The target is a CENP-V/GFA domain-containing protein.

Target sequence: MKLEGSCHCQAVRFSLESAQPYPFMRCYCSICRKTAGGGGYAINLGGDYRTLQVEGREHVSVYQARLTDPATGEVRTSEGRRHFCGLCASALWLWDPTWPDLVHPFASAIDTELPVPPEHTHLMLDSKASWVEPQVQGHDRCFAEYPDESFAQWHQRLGLGG

Starting binder sequence: QDDDDTRTFRRLLRRRGGRSSRHRRFEMFKRLILMLMRIVKRLKEDGNPENREIIERLEKMLKRLRKAAANAIFFIQ

Co-folded model of the target and the binder:
């Protein structure tokens, strides 16, 4: 499925091919809710980095999160590059060189009409903001930390995507 | 007796719900990929033509590991 996205000010526009376009995974971690979470969570989609085309790349800024190991207190920089518009602060996509052929656009940046997921996954609930009440419905899955399905596994289980 | 063991097992799984054996295996794959990326980068920067064959072998291994990890991405940071 071809996806088209943009920042709010339109200085950055992008397109990519996605086999995992369902906006099902709601991440409540502190990085997501602080950098891309208008409702206390963020949603990423799965996409093919090799097909990513960007206009206005000179306006793209990059953030790499600082991660603290709760057991040891050791601090490291995440390999994940969170791309955002340097003019309007819109979160755009995440790219990690560990898996260079993948890209994870934020659903909030996609202008293409996205398919409606039949269920949602809520993860990192232990990190949610105190005022957030997750809208859990039907067959939704809830996790204090990490989920038990990847983007690909979720789509495959439900016979969705490409 | 079996019921008590099942309840204890469920409690242990709930405490480790975000750190399943799949998640630990994924983190191990990520660490291995990052280590091999550093090795390949160093070998290419050396520019020694005698390293061409081992670079190709390591790049094939990286491609296989990345394909396996891509089907198991559970969390994005």
């Amino acid at each position: 499925m071809k996806l088209e996205g943009s920042c709010h000010c339109q200085a950055v526009r992008f397109s990519l091919e996605s086999a995992q376009p369902y906006p099902f995974m709601r991440c409540y971690c502190s990085i997501c809710r602080k950098t891309a979470g208008g409702g206390g969570y963020a949603i990423n989609l799965g996409g093919d980095y090799r097909t990513l085309q960007v206009e206005g790349r000179e306006h793209v800024s990059v953030y790499q999160a600082r991660l603290t190991d709760p057991a040891t207190g050791e601090v490291r920089t995440s390999e994940g590059r969170r791309h955002f518009c340097g003019l309007c602060a819109s979160a755009l996509w995440l790219w990690d060189p560990t898996w260079p052929d993948l890209v994870h656009p934020f659903a909030s940046a996609i202008d293409t009409e996205l398919p409606v997921p039949p269920e949602h996954t809520h993860l990192m609930l232990d990190s949610k903001a105190s005022w957030v009440e997750p809208q859990v419905q039907g067959h939704d899955r809830c996790f204090a930390e990490y989920p038990d399905e990847s983007f690909a596994q979720w789509h495959q289980r439900l016979g969705l995507g490409g | 007796q079996d019921d008590d063991d099942t309840r204890t097992f469920r409690r242990l799984l709930r405490r480790r719900g975000g750190r399943s054996s799949r998640h630990r295996r994924f983190e191990m794959f990520k660490r291995l990929i990052l280590m091999l990326m550093r090795i390949v980068k160093r070998l290419k920067e050396d520019g020694n033509p005698e390293n061409r064959e081992i670079i190709e072998r390591l790049e094939k291994m990286l491609k296989r590991l990345r394909k396996a990890a891509a089907n198991a991405i559970f969390f994005i940071q």

All structures and binding effects described here are computational predictions, not measurements.

Q: Is the starting binder predicted to bind better after R to H at position 22, L to Q at 34, A to V at 69 and I to Q at 76?

A: Not better; about unchanged, so the starting design stays. Position 22 loses its hydrogen bond to the target's D148 backbone, while Q34 gains one to target T98. In the binder's tail, polar Q76 keeps target H104 but leaves N44, L94 and F151, suggesting that this hydrophobic contact is dispensable.

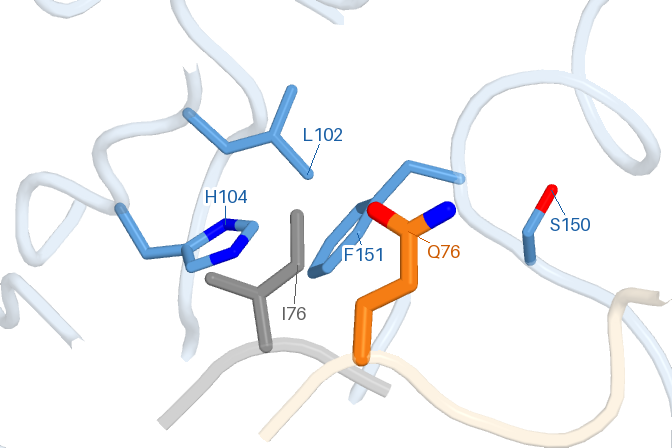
I to Q at 76 near target H104 and F151, old binder overlaid on the new pose, with old side chain gray, new orange and target blue. Dashes in these pictures mark polar contacts in a single prediction; only those that persist from model to model count as bonds in the text.

Q: Does modelled affinity rise or fall with R to V at position 66, A to D at 72 and F to L at 75?

A: It falls. Valine in the binder's third helix reaches target W99 but cannot make arginine's hydrogen bonds to the P97 and T98 backbone. The smaller L75 loses target C27, C29 and L123, and D72 only grazes the surface. Either loss could be responsible.

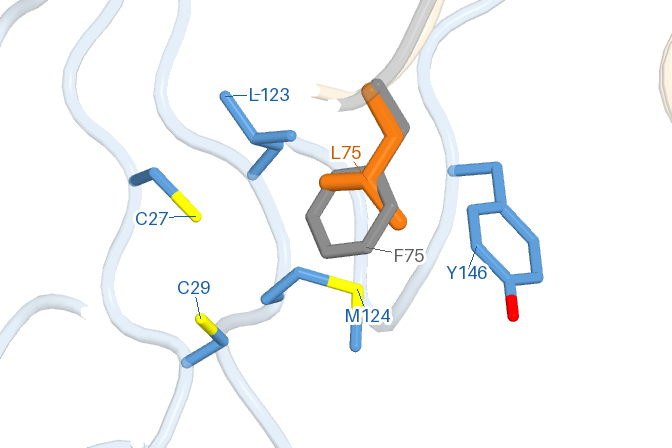
F to L at 75, with target C27, C29, L123, M124 and Y146.

Q: What's the computed verdict on I to L at position 33, N to Y at 71, F to T at 74 and F to L at 75?

A: Very unfavourable, with no reliable binding arrangement. Previously, the binder's I33 touched target T98, N71 bonded through its backbone to S150, and the phenylalanines covered P147 to E149 and the patch around M124. No single substitution can be blamed.

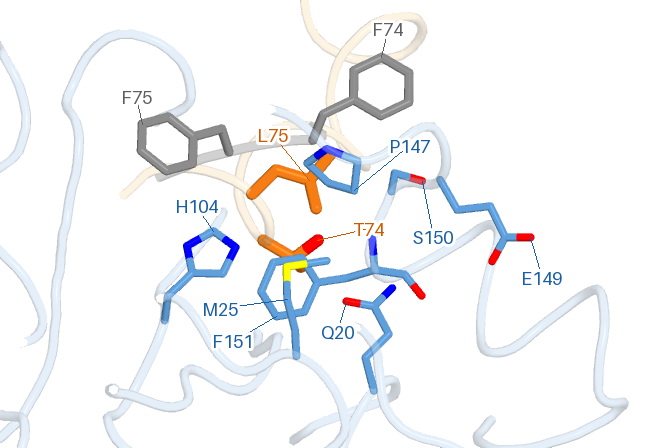
F to T at 74 and F to L at 75, overlaid on the earlier pose near target H104, P147 and F151.

Q: Would you expect an improvement from K to W at position 30, I to H at 73, F to L at 74 and I to S at 76?

A: No, a large predicted step backward, and the binder cannot be placed with confidence. Tryptophan cannot reproduce K30's salt bridges to target E79 and D96. The tail also changes hydrophobic side chains that met target W99, P147 and F151, so several causes are plausible.

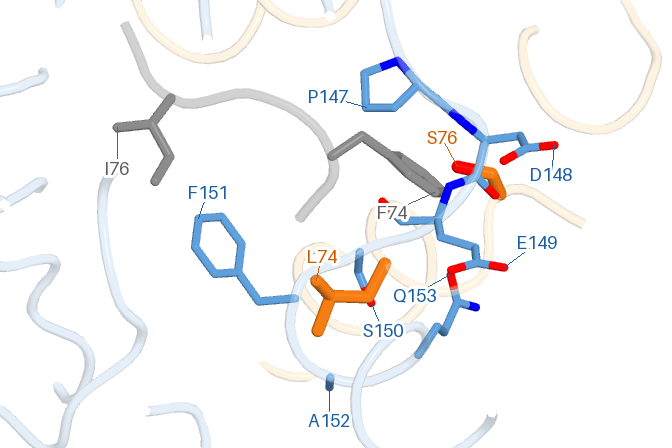
F to L at 74 and I to S at 76, overlaid on the earlier pose near target P147 to Q153.

Q: Is H to F at position 23 bad news for predicted binding?

A: Neither good nor bad, and it is not kept. Both rings lie against target Y146 from the binder's second helix, so histidine's polar atoms seem unnecessary.

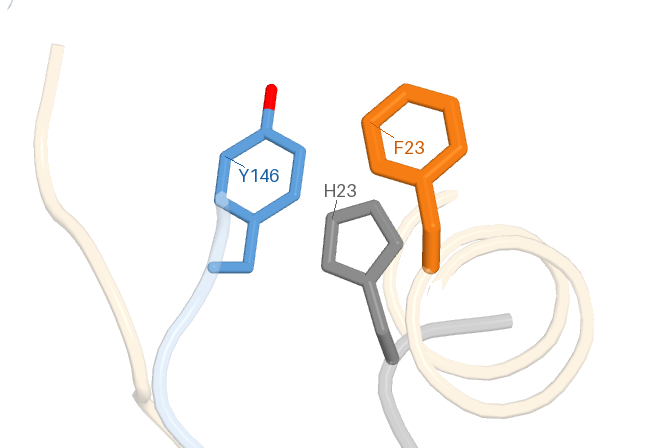
H to F at 23 beside target Y146.

Q: Is modelled binding better after R to E at position 19, H to F at 23, F to Y at 26 and F to I at 75?

A: Better, yes, and this becomes the best design so far. The binder's E19 now reaches target Y146, despite the like charge of E145 nearby. F23 and Y26 preserve ring contacts with target Y146 and W99, while I75 retains only Y146. The contacts do not clearly explain the gain.

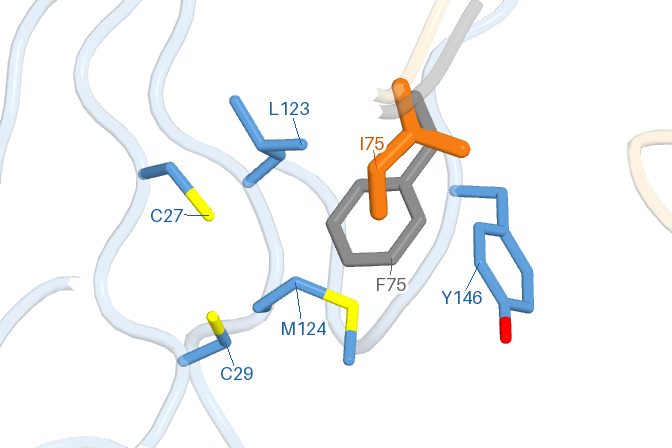
F to I at 75, with target C27, C29, L123, M124 and Y146.

Q: Does Y to M at position 26 gain or lose predicted affinity against this new best design?

A: It loses affinity. Methionine fails to hold target W99, and the binder's K30 loses its salt bridge to target E79. A flat ring probably suits the tryptophan better than a flexible chain.

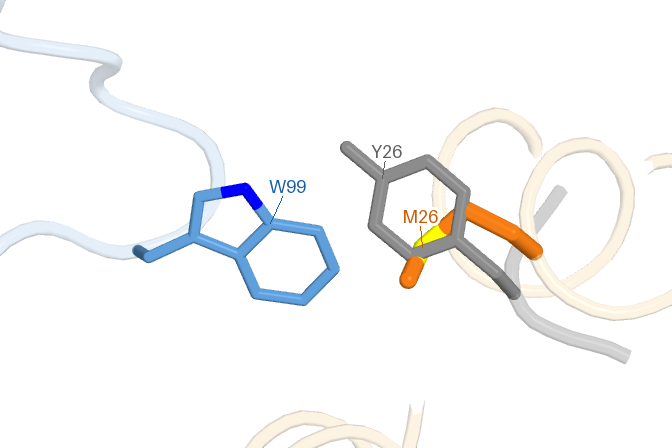
Y to M at 26 beside target W99.

Q: What's the modelled verdict on K to R at position 60?

A: Neutral, and it is not kept. The substitution preserves the charge at a third-helix position where neither side chain engages the target.

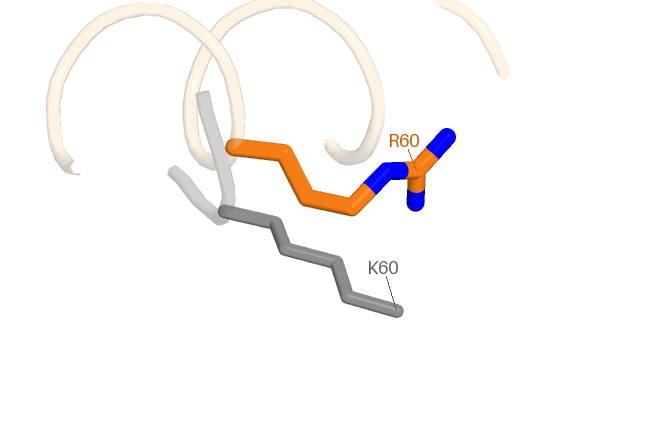
K to R at 60, with no target residue close enough to draw.

Q: Is the variant with E to Q at position 19, L to A at 34, A to S at 69 and A to K at 70 a predicted improvement?

A: No, a step backward, and the binder sits differently. Q19 leaves target Y146, the short A34 no longer reaches E79, and polar S69 only brushes W99. K70, like alanine, skims target S150. Reduced packing may explain the decline.

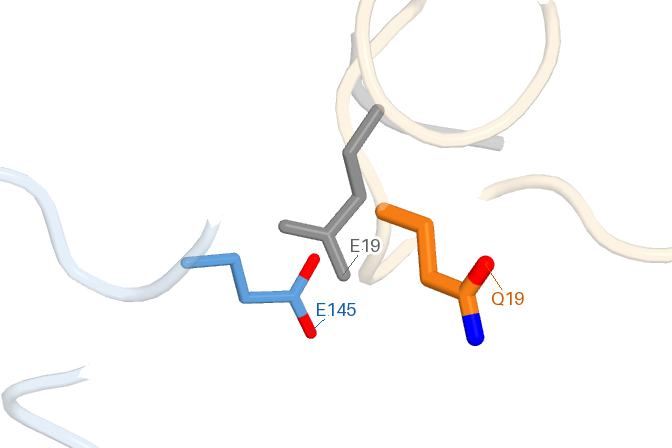
E to Q at 19 near target E145, old binder overlaid on the new pose.

Q: Are K to T at position 30, M to A at 37, R to M at 66 and F to L at 74 bad news for computed binding?

A: Yes, very bad news: no dependable complex emerges. The substitutions remove the side chains that formed salt bridges with target E79 and D96, rested against P97 and bonded to the T98 backbone. Stripping so much from around one target loop is a likely cause.

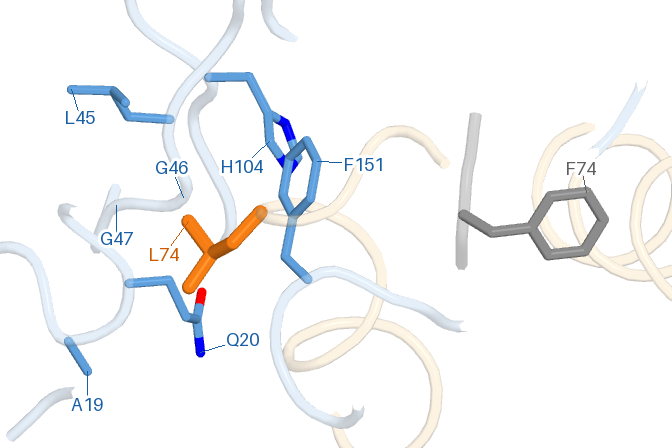
F to L at 74, overlaid on the earlier pose near target Q20, H104 and F151.

Q: Is predicted binding better after F to L at position 23, A to Y at 70 and F to L at 74?

A: No, it's worse. The binder's L23 still meets target Y146, Y70 reaches L102 and A152, and L74 settles against W99 and H104. These added contacts leave the decline unexplained.

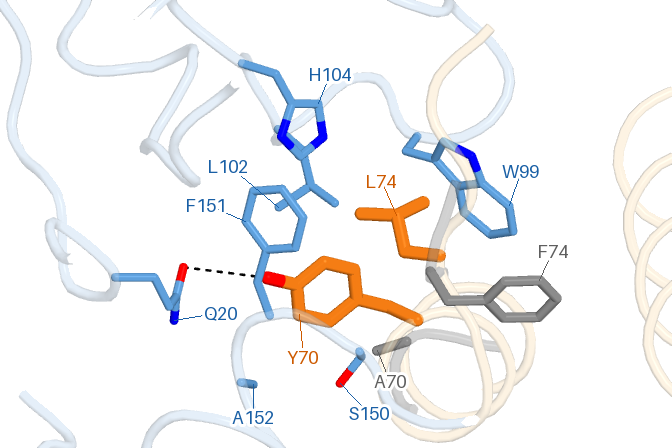
F to L at 74 and A to Y at 70, near target W99, L102, H104 and A152.

Q: Does R to D at position 22 raise or lower expected affinity?

A: It lowers it. Arginine lay against target D148, whereas the short aspartate hardly reaches it. Bringing a negative charge toward this acidic stretch probably hurts.

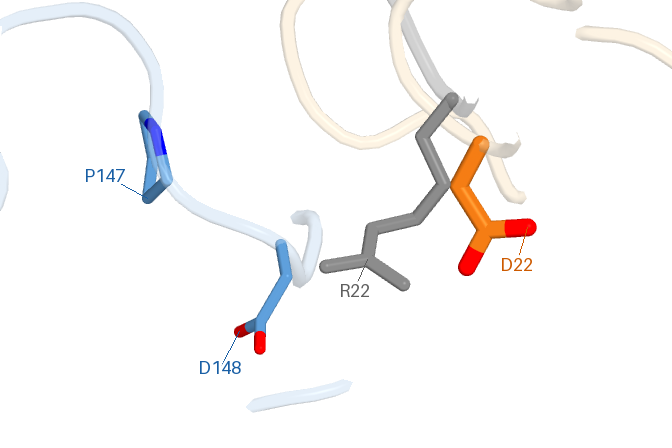
R to D at 22, with target P147 and D148.

Q: What's the predicted verdict on I to Y at position 33?

A: Strongly unfavourable, with no trustworthy placement of the binder. Isoleucine nestled against target T98 and W99, and this snug site probably cannot accommodate a long aromatic side chain.

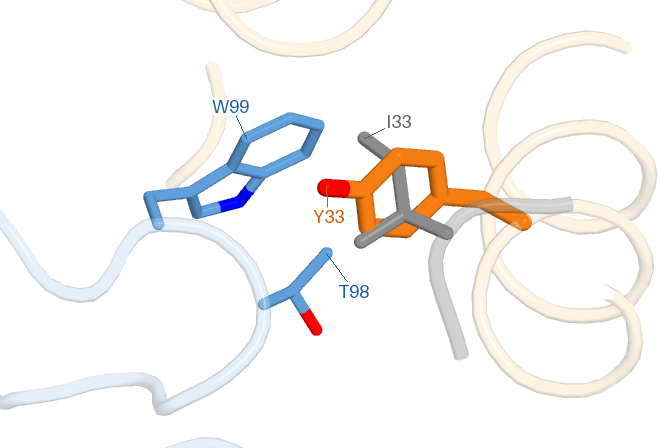
I to Y at 33, with target T98 and W99.

Q: Is A to Y at position 72 expected to improve on the best design so far?

A: Yes, a predicted improvement, and it is carried forward. Neither residue makes lasting contact with the target, but the binder's neighbouring I73 now reaches target L102. The effect may be indirect, through the tail's shape.

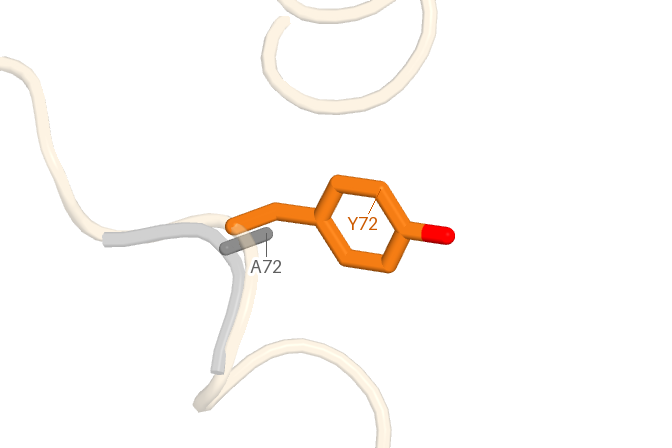
A to Y at 72, with no target residue close enough to draw.

Q: Are E to F at position 27, K to R at 30, I to W at 73 and I to V at 75 bad news for modelled binding?

A: Yes, very bad news, and the binder moves. R30 keeps the salt bridge to target D96 but loses E79 and approaches the target's positive R76. Binder W73 loses target L102, F27 makes only glancing contact, and V75 stays on Y146. Keeping a positive charge at 30 does not guarantee the same fit.

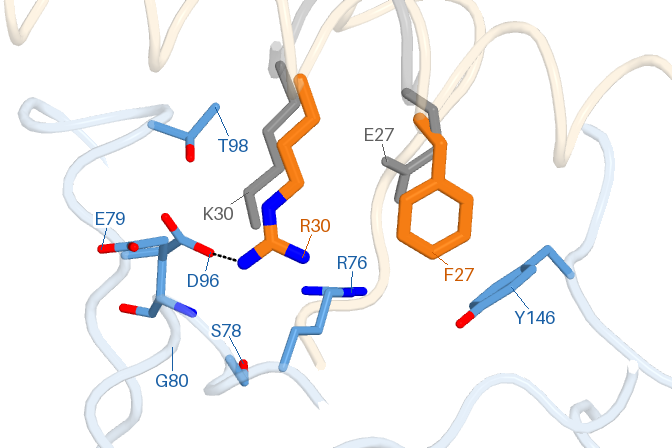
K to R at 30 and E to F at 27, near target R76, E79, D96 and Y146.

Q: Is computed binding better after E to K at position 19, E to D at 27, F to W at 74 and I to V at 75?

A: Not better; about unchanged, so none is kept. Binder K19 lies against target E145, D27 is out of reach, and W74 retains Y146 and P147. V75 takes over target N44 and F151 from the binder's I76, suggesting that either tail position can fill this site.

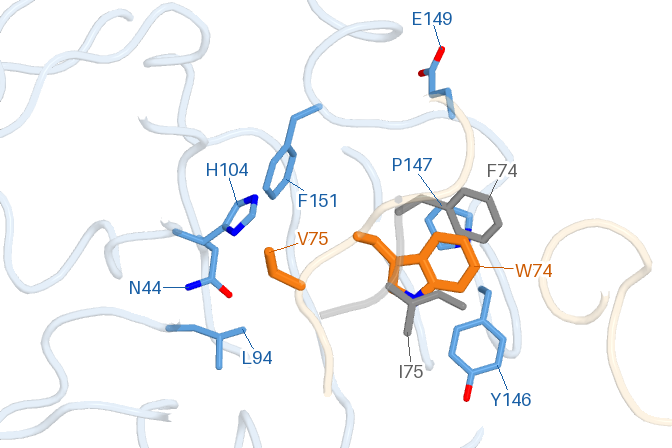
F to W at 74 and I to V at 75, near target N44, H104, Y146, P147 and F151.

Q: Is affinity predicted to rise or fall with N to H at position 71, I to Y at 73, F to Y at 74 and I to S at 76?

A: It falls sharply. Binder H71, Y73 and Y74 form hydrogen bonds to target Q153, H104 and the P147 backbone, respectively. However, S76 leaves the site around target F151, and as the binder repositions, its K30 and I33 lose target W99. The new bonds apparently cannot compensate.

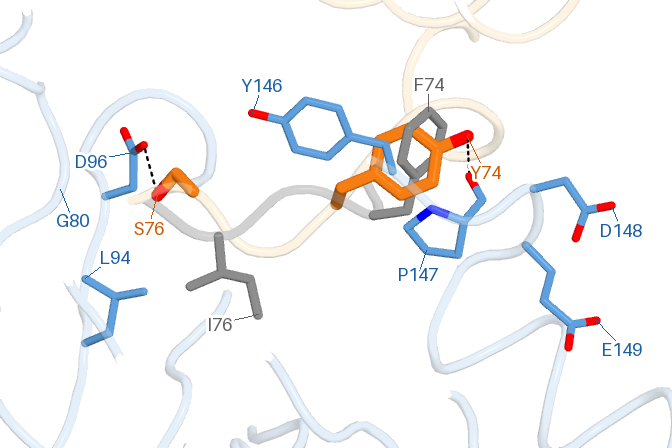
I to S at 76 and F to Y at 74, near target L94, D96, Y146 and P147.

Q: What's the computed verdict on R to N at position 22, A to Q at 68 and I to D at 76?

A: Favourable: binding improves, making this the best design so far. Binder N22 bonds to the target's D148 backbone, and Q68 stays clear of the interface. D76 moves to target Y146, uncomfortably near the negative D96, leaving I75 beside F151. In the altered arrangement, binder R15 forms a salt bridge with target D148 and binder G18 pairs backbones with Y146. This wider interface may explain the gain, though no substitution is isolated.

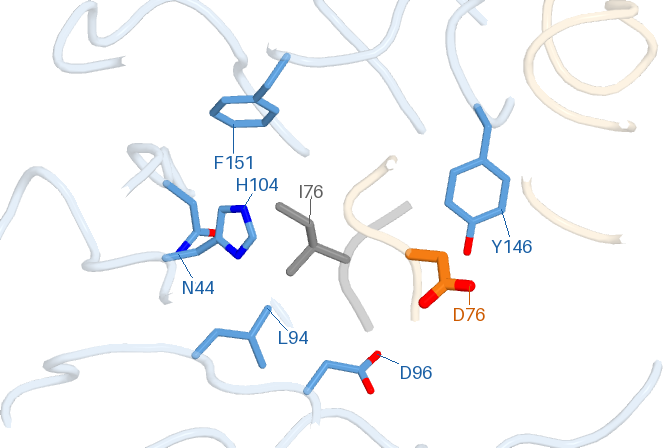
I to D at 76, near target L94, D96, Y146 and F151.

Q: Is the variant with L to F at position 34, M to T at 37, F to R at 74 and I to V at 75 a predicted improvement?

A: No, a large step backward, without a credible bound structure. Binder L34 and M37 had met target E79, P97 and T98, while F74 covered P147 to S150 and I75 sat against N44, H104 and F151. Disturbing both regions together may be too much.

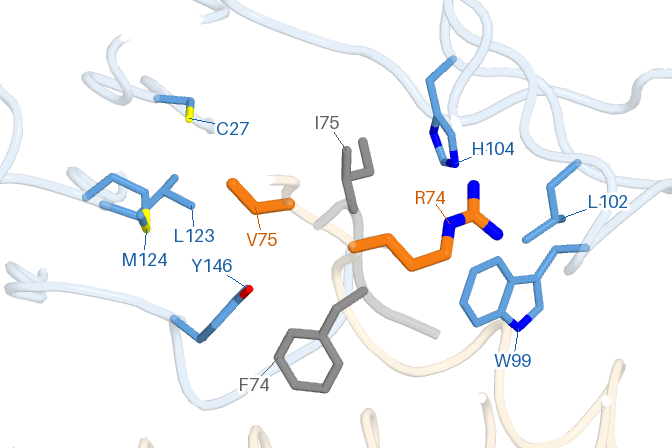
F to R at 74 and I to V at 75, overlaid on the earlier pose near target W99, H104 and Y146.

The best design overall carries E19, N22, F23, Y26, Q68, Y72, I75 and D76. It is predicted to bind far better than the start, with a confidently modelled interface.

Final binder sequence: QDDDDTRTFRRLLRRRGGESSNFRRYEMFKRLILMLMRIVKRLKEDGNPENREIIERLEKMLKRLRKQAANYIFIDQ

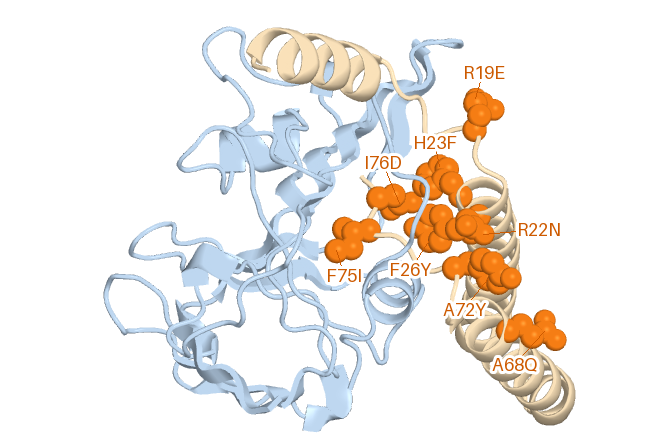
The final complex, with target pale blue, binder pale orange and substituted side chains as orange spheres.

The predictions favor a close fit around the target's P97 to W99 loop: an aromatic ring at binder position 26, a compact isoleucine at 33, and lysine at 30 to pair with target E79 and D96. Binder M37 and R66 complete this grip, though they are only tested alongside other substitutions.

Along the target's Y146 to F151 stretch, the favored binder has rings at 23 and 74, a backbone hydrogen-bond partner such as asparagine at 22, and a branched hydrophobic residue at 75 or 76 against H104 and F151. Tyrosine at 72 seems to help indirectly. In the final model, binder R15 and G18 extend this contact, and F9, L12 and L13 offer hydrophobic side chains to target V136, C142 and L125.

The clearest things to avoid are aspartate at binder position 22, methionine at 26 and tyrosine at 33. Every variant replacing K30 also fares far worse in the predictions, although other substitutions always accompany it.